# Notebook: an antibody Fv against an MJ0042 family finger-like domain

Target, the MJ0042 family finger-like domain-containing protein from Variovorax (possibly one domain of it): MALEKMLEVLRERLDVEKARDSQKAVWQAFWNEAQKESGKPIPCPFCFVHTNQVNRIIPLPNEGKVARGRCEVCRNEYRWPDADA

Starting antibody Fv, VH and then VL: VH: EVKLDETGGGLVQPGRPMKLSCVASGFTFSDYFMNWVRQSPEKGLEWVAQIEPKKDGGETYYSDSVKGRFTISRDDSKSSVYLQMNNLRAEDMGIYYCTSDKNVPEYWGQGTLVTVSA VL: DVVMTQTPLSLPVSLGDQASISCRSSQSFNGNKTIGILHWYLQKPGQSPKLLIYKISNRASGVPDRFSGSGSGTDFTLKISRVEAEDLGVYFCSQMYGHLITFGGGTKLEIK

Predicted structure:
């Protein structure tokens, strides 16, 4: 399951964008909701920090064993290892 | 060096078609979104159409002002993007730029002038 | 519909002055209250637009550090700490929401 690696990458992006602790906590809550309910968005960390919006990361086709997702608004691409590939 | 070179502009009568071409070099063309953006004195800069990389699905998008009349396409083997413009109107007049866009429209060509006149 | 409003429309300066250009978004994409991502372009006379600042505050390659972008929500600012002759031209802000791209009307930076 690559979800732990995805979370790691997205949390690191919150740090790169200098998210406040309160922003990280709220972002994490939206991540947790997305794990519980099909159809809930996995939130883009860049958009969350800079626009205060919950914008969906859309999966892209893998490149080999590298999973890819792209924010539907800012189009930042996030990449993480996909051990199942 | 990145280069984008638009061609195909010129004078056209209202209701007639025209096809624009843009040839790119200096980057991996197949990795980029491509856009057409036009500029006129009346409306300024106006986004027209976008096409995704084929590997990302190849979807196309159009501004409301051109939907149903314009078609964007790409040929990755020729590093080229095209804009087929049908049923041209006076409001379509302007300089048309192609732009290469991996994350943001970063590189722009010099533009090609489209004049729509009776 | 998203409307991008730039102020001022014209900004006369002396070389060496600081310049500040504002861009405001109406927050509406397709009838929804949403916020896109802001970029800045410079169009010098007789040239196509060139990317200056992307994603609010990141300088494009080759852009001097006297240019800085800032802002959040609907209000964004481009600052030039010391205007040089090569900086003259028309500055456009642009908001990008996925494939939906809109441009401001431009601010002309010109010599007093």
């Amino acid at each position: 399951m690559a979800l732990e690696k995805m979370l790691e990458v997205l949390r690191e992006r919150l740090d790169v964008e200098k998210a406040r602790d309160s922003q990280k906590a709220v972002w994490q809550a939206f991540w947790n909701e997305a794990q519980k309910e099909s159809g809930k968005p996995i939130p883009c960390p860049f958009c969350f920090v800079h626009t205060n919006q919950v914008n969906r990361i859309i999966p892209l086709p893998n490149e080999g064993k590298v999973a890819r997702g792209r924010c539907e608004v800012c189009r930042n691409e996030y990449r993480w290892p996909d051990a199942d590939a | 060096e990145v280069k984008l070179d638009e061609t195909g502009g010129g004078l056209v009568q209202p209701g007639r078609p025209m096809k624009l071409s843009c040839v790119a070099s200096g980057f991996t063309f197949s990795d980029y979104f491509m856009n057409w953006v036009r500029q006129s004195p009346e409306k300024g800069l106006e986004w027209v159409a976008q096409i995704e990389p084929k590997k990302d699905g190849g979807e196309t998008y159009y501004s409301d002002s051109v939907k149903g009349r314009f078609t964007i396409s790409r040929d990755d083997s020729k590093s080229s993007v095209y804009l087929q413009m049908n049923n041209l109107r006076a409001e379509d007049m302007g300089i048309y730029y192609c732009t290469s866009d991996k994350n943001v429209p970063e590189y722009w060509g010099q533009g090609t002038l489209v004049t729509v006149s009776a | 519909d998203v409307v991008m409003t730039q102020t001022p429309l014209s900004l006369p300066v002396s070389l060496g002055d600081q310049a500040s250009i504002s861009c405001r978004s109406s927050q509406s994409f397709n009838g929804n209250k949403t916020i896109g991502i802001l970029h800045w372009y410079l169009q010098k006379p007789g040239q196509s637009p060139k990317l200056l600042i992307y994603k609010i505050s990141n300088r494009a390659s080759g852009v001097p550090d006297r240019f800085s972008g800032s802002g959040s929500g609907t209000d964004f600012t481009l600052k030039i700490s010391r205007v040089e002759a090569e900086d003259l031209g028309v500055y456009f802000c642009s908001q990008m929401y996925g494939h939906l791209i809109t441009f401001g009307g431009g601010t002309k930076l010109e010599i007093k």

Residues were numbered sequentially along each chain shown. The complexes and the verdicts on binding below all came from computed structure predictions; nothing here was measured.

## The target face and the starting contacts

The site combined a helical patch (Phe46, Cys47, His50, Thr51), strand residues (Arg68, Arg70, Arg75, Asn76) and loop residues including Gln53, Leu60, Glu63, Glu72, Val73 and Cys74. Its most obvious feature was positive charge, from the three arginines.

In the starting model, VH covered much of that charge. Phe33 in CDR-H1 packed against target Arg70 and Arg75. In CDR-H2, Glu52 formed a salt bridge with Arg70, and Asp56 formed salt bridges with Arg68 and Arg70 while packing on Leu60. VH Lys55 paired with target Glu63, although it also sat near the like-charged Arg68. Asp101 in CDR-H3 formed a salt bridge with Arg75.

VL held the other side. Ile35 packed on target Thr51 and Gln53, and Ile37 on Cys74. VL Lys55 lay against Phe46, and its side chain hydrogen-bonded to the backbone of Cys74 and to Asn76. In CDR-L3, Met96 packed on Arg75, Tyr97 packed on Val73, and Gly98 made a backbone-to-backbone hydrogen bond with Val73. This design was the first template.

## CDR-H1 and CDR-H2 over the arginines, with CDR-L3 alongside

Candidate 1 carried three VH mutations: Phe33 to Leu, Lys55 to Gly and Asp56 to Gly. Predicted affinity decreased sharply, and the template was kept. The old residues had packed on Arg70 and Arg75, paired with Glu63, and bridged Arg68 and Arg70. The model gave no reliable placement for their replacements. Glycine brings no charge to either CDR-H2 position, which may have contributed, but the mutations were not separated.

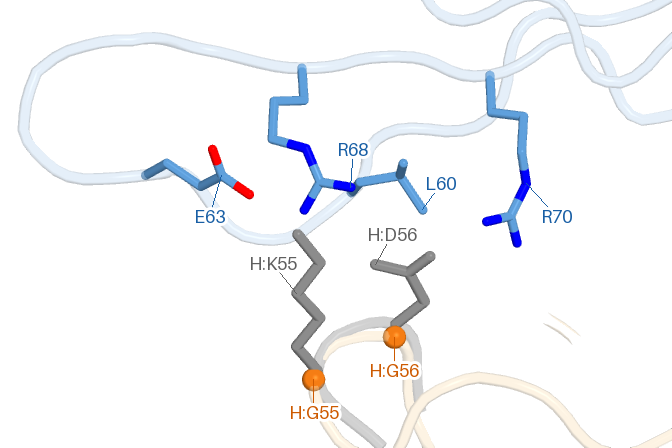
VH Asp56 to Gly and Lys55 to Gly, laid onto the template's pose near target Leu60, Glu63, Arg68 and Arg70, with the old side chains gray, the new ones orange and the target's residues blue. The close-ups each come from a single predicted structure, whose polar contacts are dashed; only those that persist from model to model count as bonds in the text.

Candidate 2 combined VH Lys55 to Ser, VH Asp56 to Glu and VL Met96 to Leu. The predicted effect was negative, and the template stayed. Glu56 preserved the acidic charge opposite Arg68 and Arg70, while Ser55 lacked the charge that had paired with Glu63; that loss was one plausible cause. The new contacts could not be assigned with confidence, so blame could not be divided.

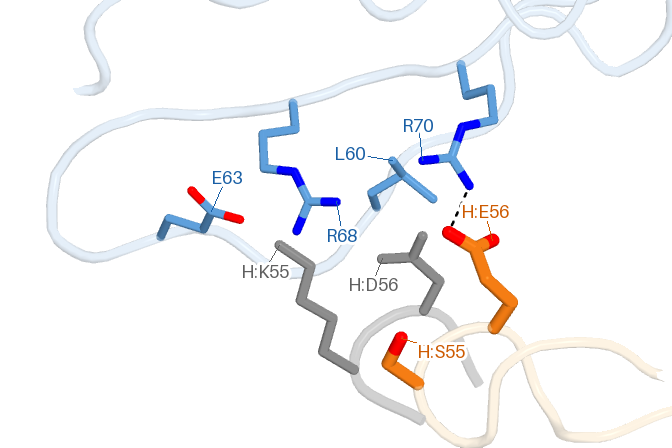
VH Asp56 to Glu and Lys55 to Ser, shown with target Leu60, Glu63, Arg68 and Arg70.

Candidate 3 brought VH Val104 to Asn, VL Tyr97 to Phe and VL Gly98 to Leu. Together they were predicted to weaken binding greatly, so the template remained. Val104 had only grazed Arg75, whereas Tyr97 and Gly98 had both met Val73. Leucine's bulk at the glycine position may have disturbed this close approach, though the interface was modelled too uncertainly to confirm it.

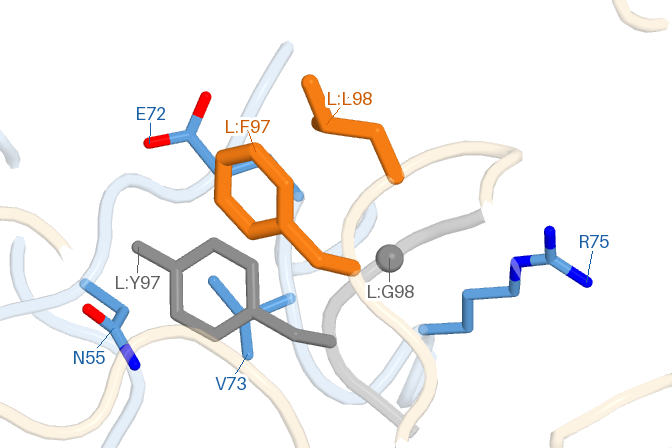
VL Gly98 to Leu and Tyr97 to Phe, shown with target Asn55, Glu72, Val73 and Arg75.

Candidate 4 had VH Asp101 to Gly, VL Ile56 to Leu and VL Gly98 to Pro. Predicted affinity fell, and the template was retained. Asp101 had bridged Arg75, Ile56 had made slight contact with His50, and Gly98 had paired with the backbone of Val73. Proline's limited capacity for backbone hydrogen bonding was a possible reason, but no trustworthy pose was available to test it.

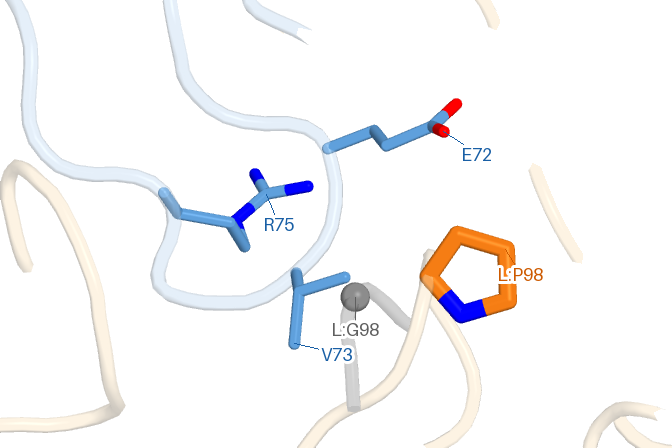
VL Gly98 to Pro, shown with target Glu72, Val73 and Arg75.

Candidate 5 joined VH Phe33 to Trp and VH Glu52 to Leu with VL Met96 to Leu. It was predicted to destabilize the complex, and the template did not change. Phe33 and Met96 had packed on arginines, and Glu52 had formed a salt bridge with Arg70. Leucine cannot replace that charge pairing, a likely handicap, but the shared result did not isolate it.

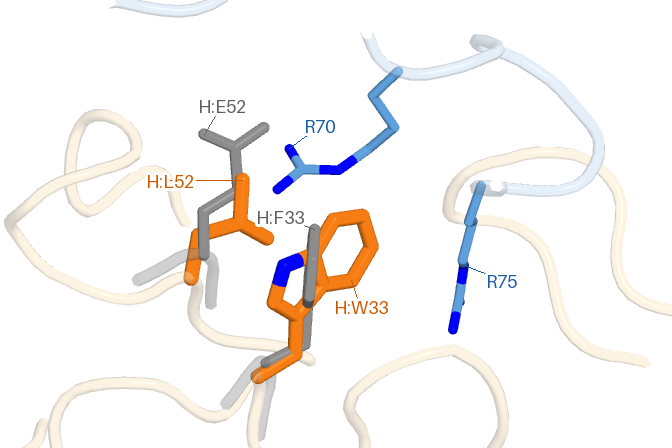
VH Phe33 to Trp and Glu52 to Leu, shown with target Arg70 and Arg75.

## The helical patch, the Val73 loop and Arg75

Candidate 6 carried VH Asn103 to Tyr, VL Gly36 to Tyr and VL Lys55 to Leu. Predicted affinity dropped by a large margin; the template was unchanged. Asn103 had lain lightly against Cys74, Arg75 and Asn76, and Gly36 had just reached Thr51. VL Lys55 had done more, packing on Phe46 and hydrogen-bonding to Cys74 and Asn76. Leucine's nonpolar side chain cannot make those hydrogen bonds, which probably hurt, although the two added tyrosines may also have mattered.

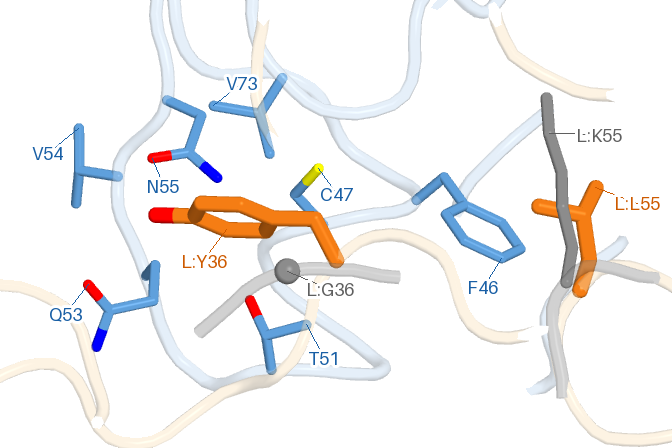
VL Lys55 to Leu and Gly36 to Tyr, laid onto the template's pose near target Phe46, Cys47, Thr51, Gln53, Val54, Asn55 and Val73.

Candidate 7 tested a single mutation, VL Tyr97 to Trp. The predicted effect was negative, so the template was kept. Tyr97 had packed on Val73, and tryptophan offered another aromatic surface, but a larger one. Its extra size may have suited this spot poorly; the uncertain pose left that as an inference.

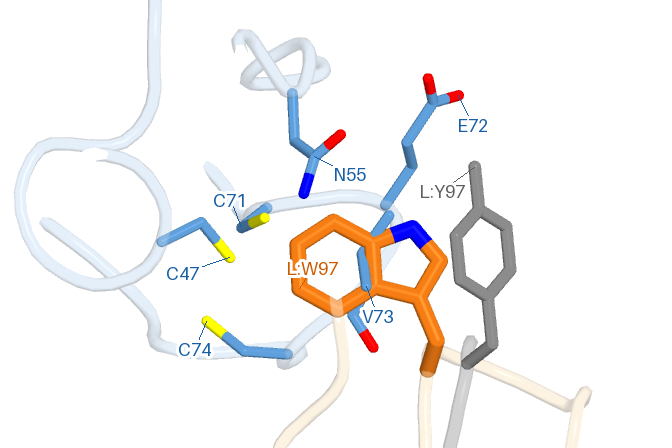
VL Tyr97 to Trp, laid onto the template's pose near target Cys47, Asn55, Cys71, Glu72, Val73 and Cys74.

Candidate 8 was also a single mutation, VH Asp56 to Asn. It was predicted to weaken binding greatly, and the template stood. Asparagine is close to aspartate in size but carries no negative charge. Losing the charge opposite Arg68 and Arg70 was therefore the simplest explanation, even though the new contacts could not be resolved.

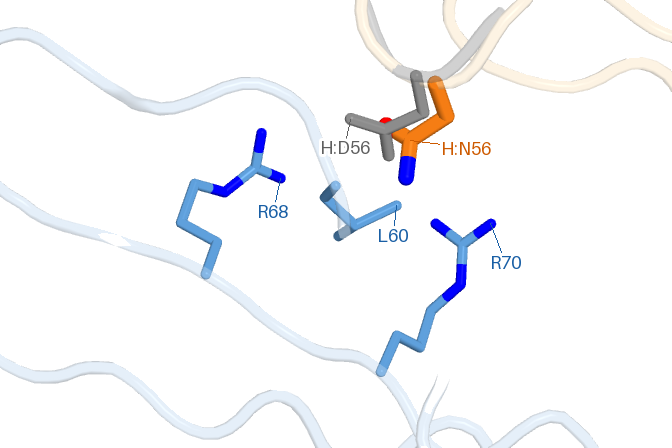
VH Asp56 to Asn, laid onto the template's pose near target Leu60, Arg68 and Arg70.

Candidate 9 changed VH at three places: Phe33 to Gln, Asp56 to Gly and Asp101 to Gln. Predicted affinity fell heavily, leaving the template in place. The template had set an aromatic ring against Arg70 and Arg75 and acidic groups against all three arginines. Removing negative charge at both aspartates likely contributed, but this group could not show how much each mutation cost.

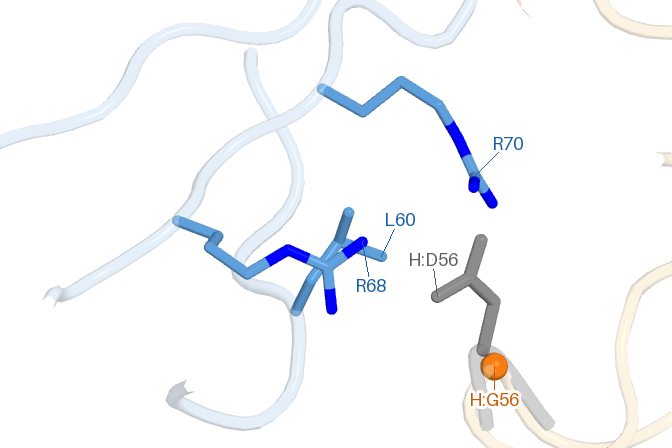
VH Asp56 to Gly, laid onto the template's pose near target Leu60, Arg68 and Arg70.

Candidate 10 carried only VL Met96 to Lys. The complex was predicted to be strongly destabilized, and the template remained. Met96 had packed on Arg75 without adding charge. Lysine put a positive charge near that arginine, so repulsion was a reasonable inference, though the model did not place the new side chain reliably.

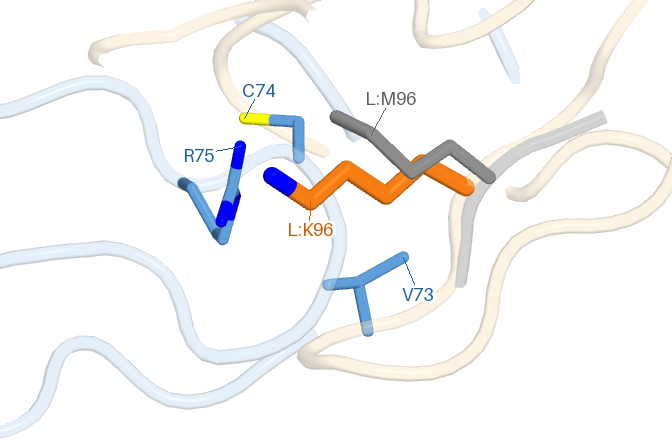
VL Met96 to Lys, laid onto the template's pose near target Val73, Cys74 and Arg75.

## CDR-L2 at the helix and CDR-H2 at the strands

Candidate 11 made one mutation, VL Ile56 to Met. Predicted affinity increased greatly, and this design became the template. Ile56 had made only slight contact with His50; Met56 lightly touched both His50 and Thr51, perhaps because its side chain is longer. Elsewhere, VH Asn103 now packed on Arg75, while VL Met96 moved its packing from Arg75 to Cys74. These modest shifts did not fully explain so large a change.

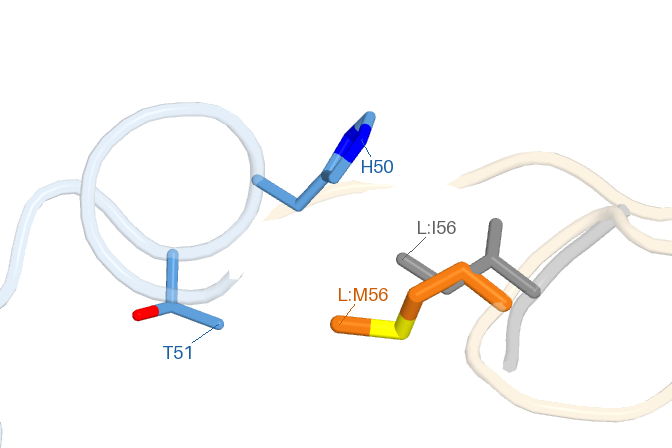
VL Ile56 to Met, shown with target His50 and Thr51.

Candidate 12 added VH Pro53 to Lys, VH Asn103 to Gly and VL Thr34 to Lys. The group was predicted to strengthen binding, and it became the new template. Pro53 had made no steady contact; Lys53 formed a salt bridge with target Glu77, despite lying near Arg68 and Arg70. That opposite-charge pairing may have helped. Gly103 kept only light contact with Cys74 and Arg75, and Lys34 touched Gln53 as slightly as threonine had. The model also showed Glu52 bridging Arg70 and the backbone of VL Gly98 hydrogen-bonding to Arg75. The gain belonged to the group.

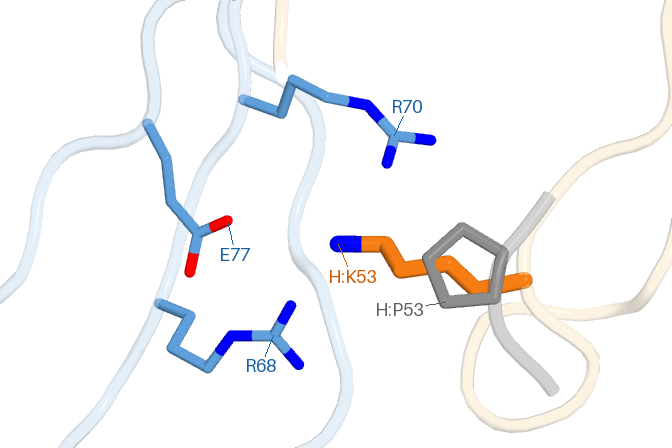
VH Pro53 to Lys, shown with target Arg68, Arg70 and Glu77.

Candidate 13 carried VH Glu52 to Asp alone. Predicted affinity was essentially unchanged, and the template was not replaced. Asp52 kept the salt bridge with Arg70, so the shared negative charge probably accounted for the similarity. A new hydrogen bond from the backbone of VL Ile35 to Gln53 brought no clear predicted benefit.

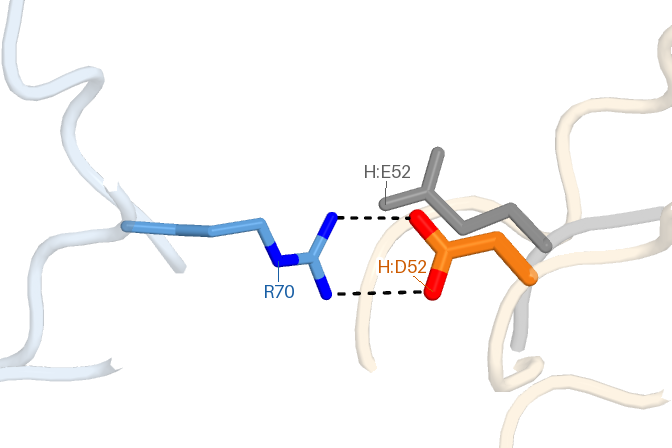
VH Glu52 to Asp, shown with target Arg70.

Candidate 14 combined VH Gly103 to Ser, VL Lys55 to Ser and VL Tyr97 to Trp. Predicted affinity decreased strongly, and the template was retained. Ser103 made only light contacts, and Trp97 still packed on Val73. Ser55 still packed on Phe46 but lost the hydrogen bonds to Cys74 and Asn76, plausibly because its side chain is much shorter than lysine's. That loss was the clearest change in the contacts, but not an isolated cause.

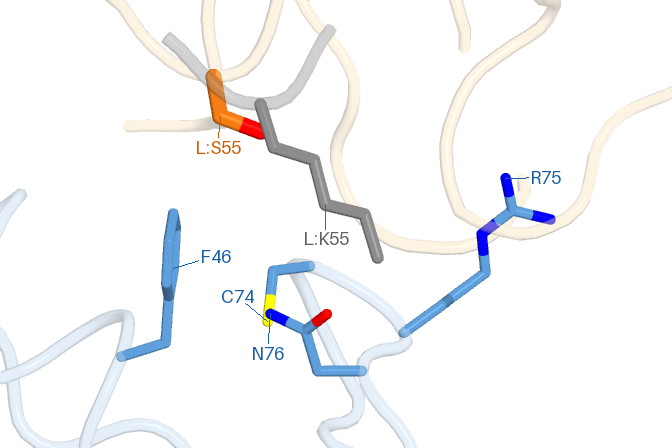
VL Lys55 to Ser, shown with target Phe46, Cys74, Arg75 and Asn76.

## CDR-H3 and CDR-L3 around Val73 and Arg75

Candidate 15 brought together VH Glu52 to Asp, VH Glu106 to Lys and VL Met96 to Ser. The predicted effect was positive, and this design became the template. Asp52 again bridged Arg70, while residue 106 had no steady target contact before or after. Ser96 only brushed Val73, where Met96 had packed on Cys74. VH Gln50 gained a hydrogen bond to Arg75 and VL Met56 packed on His50, but Asp101 lost its salt bridge with Arg75 and Gly98 its backbone hydrogen bond to that residue. This mixed exchange did not settle the cause.

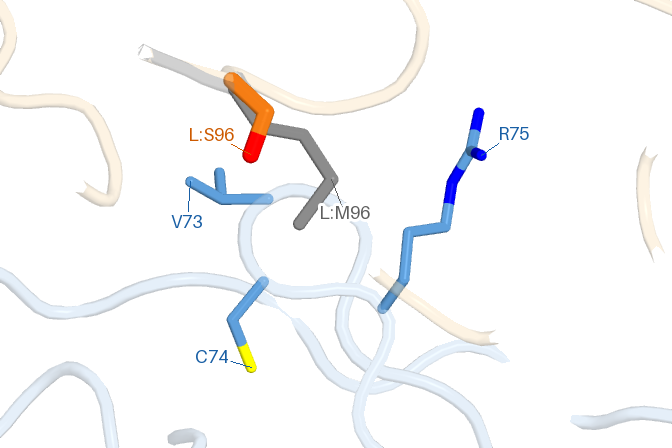
VL Met96 to Ser, shown with target Val73, Cys74 and Arg75.

Candidate 16 carried VH Lys53 to Trp, VL Tyr97 to Leu and VL Gly98 to Trp. It was predicted to weaken binding severely, so the template stayed. Tyr97 and Gly98 had both engaged Val73, and Lys53 had sat near Arg68 and Arg70. Tryptophan's bulk in place of glycine may have been disruptive, but without a dependable pose the three effects remained tangled.

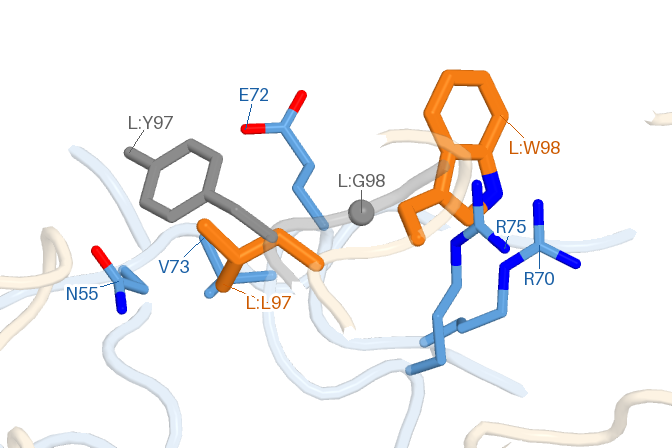
VL Gly98 to Trp and Tyr97 to Leu, laid onto the template's pose near target Asn55, Arg70, Glu72, Val73 and Arg75.

Candidate 17 changed VL only: Met56 to Leu, Gly98 to Met and His99 to Gln. Predicted affinity fell, and the template was kept. Leu56 still packed on His50, and Gln99 still touched Arg75 lightly. Met98 even added packing on Glu72 and Val73 while keeping the backbone pairing. The visible contacts therefore did not explain the decline.

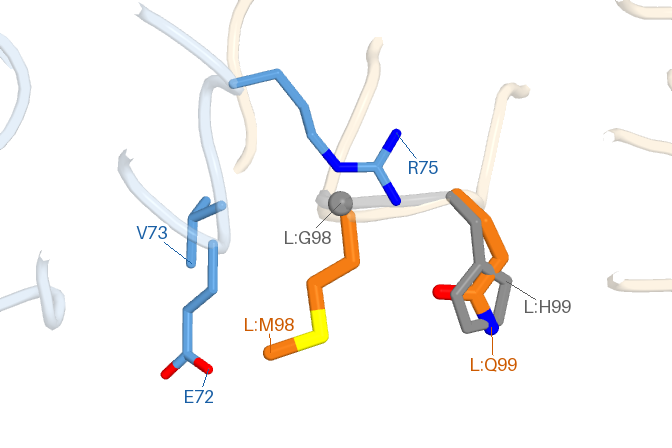
VL Gly98 to Met and His99 to Gln, shown with target Glu72, Val73 and Arg75.

## The final complex

The best design overall was candidate 15, with predicted affinity far above that of the starting Fv: VH: EVKLDETGGGLVQPGRPMKLSCVASGFTFSDYFMNWVRQSPEKGLEWVAQIDKKKDGGETYYSDSVKGRFTISRDDSKSSVYLQMNNLRAEDMGIYYCTSDKGVPKYWGQGTLVTVSA VL: DVVMTQTPLSLPVSLGDQASISCRSSQSFNGNKKIGILHWYLQKPGQSPKLLIYKMSNRASGVPDRFSGSGSGTDFTLKISRVEAEDLGVYFCSQSYGHLITFGGGTKLEIK

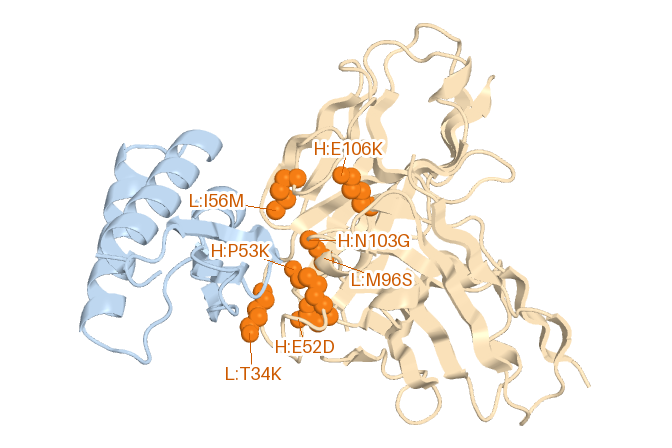
The whole final complex, with the target pale blue, the binder pale orange and the side chains that differ from the start shown as orange spheres.

## What this target wants from a binder

The predictions favor negative charge facing the target's arginines. VH Asp56 had the strongest support: changing it to asparagine alone brought a large predicted loss. At VH 52, glutamate and aspartate performed alike, so an acid appeared to matter more than its length. VH Asp101 is sensible to keep, but its role is less certain, since its salt bridge was absent from the final model.

On VL, the predictions favor methionine at 56 over isoleucine, and tyrosine at 97 over tryptophan; both comparisons were isolated. Lysine at VL 55 is favored for reaching Phe46, Cys74 and Asn76, although its replacements were tested only in groups. Glycine at VL 98 also looks worth keeping: every larger residue tried there came in a group that lost predicted affinity.

VL 96 should not carry lysine beside Arg75. Serine there was compatible with the best design, but its own contribution is unknown. Phe33 and Lys55 in VH remain reasonable choices, facing Arg70 and Arg75, and Glu63, respectively. Lysine at VH 53 belonged to an improved group, yet its bridge to Glu77 was not retained in the final model, so it is no general case for adding positive charge.

Above all, the predictions favor keeping acids over the arginines, a compact CDR-L3 at Val73 and a polar, long-reaching side chain at VL 55. They advise against uncharged replacements at VH 56, and against assuming that more packing means stronger predicted binding.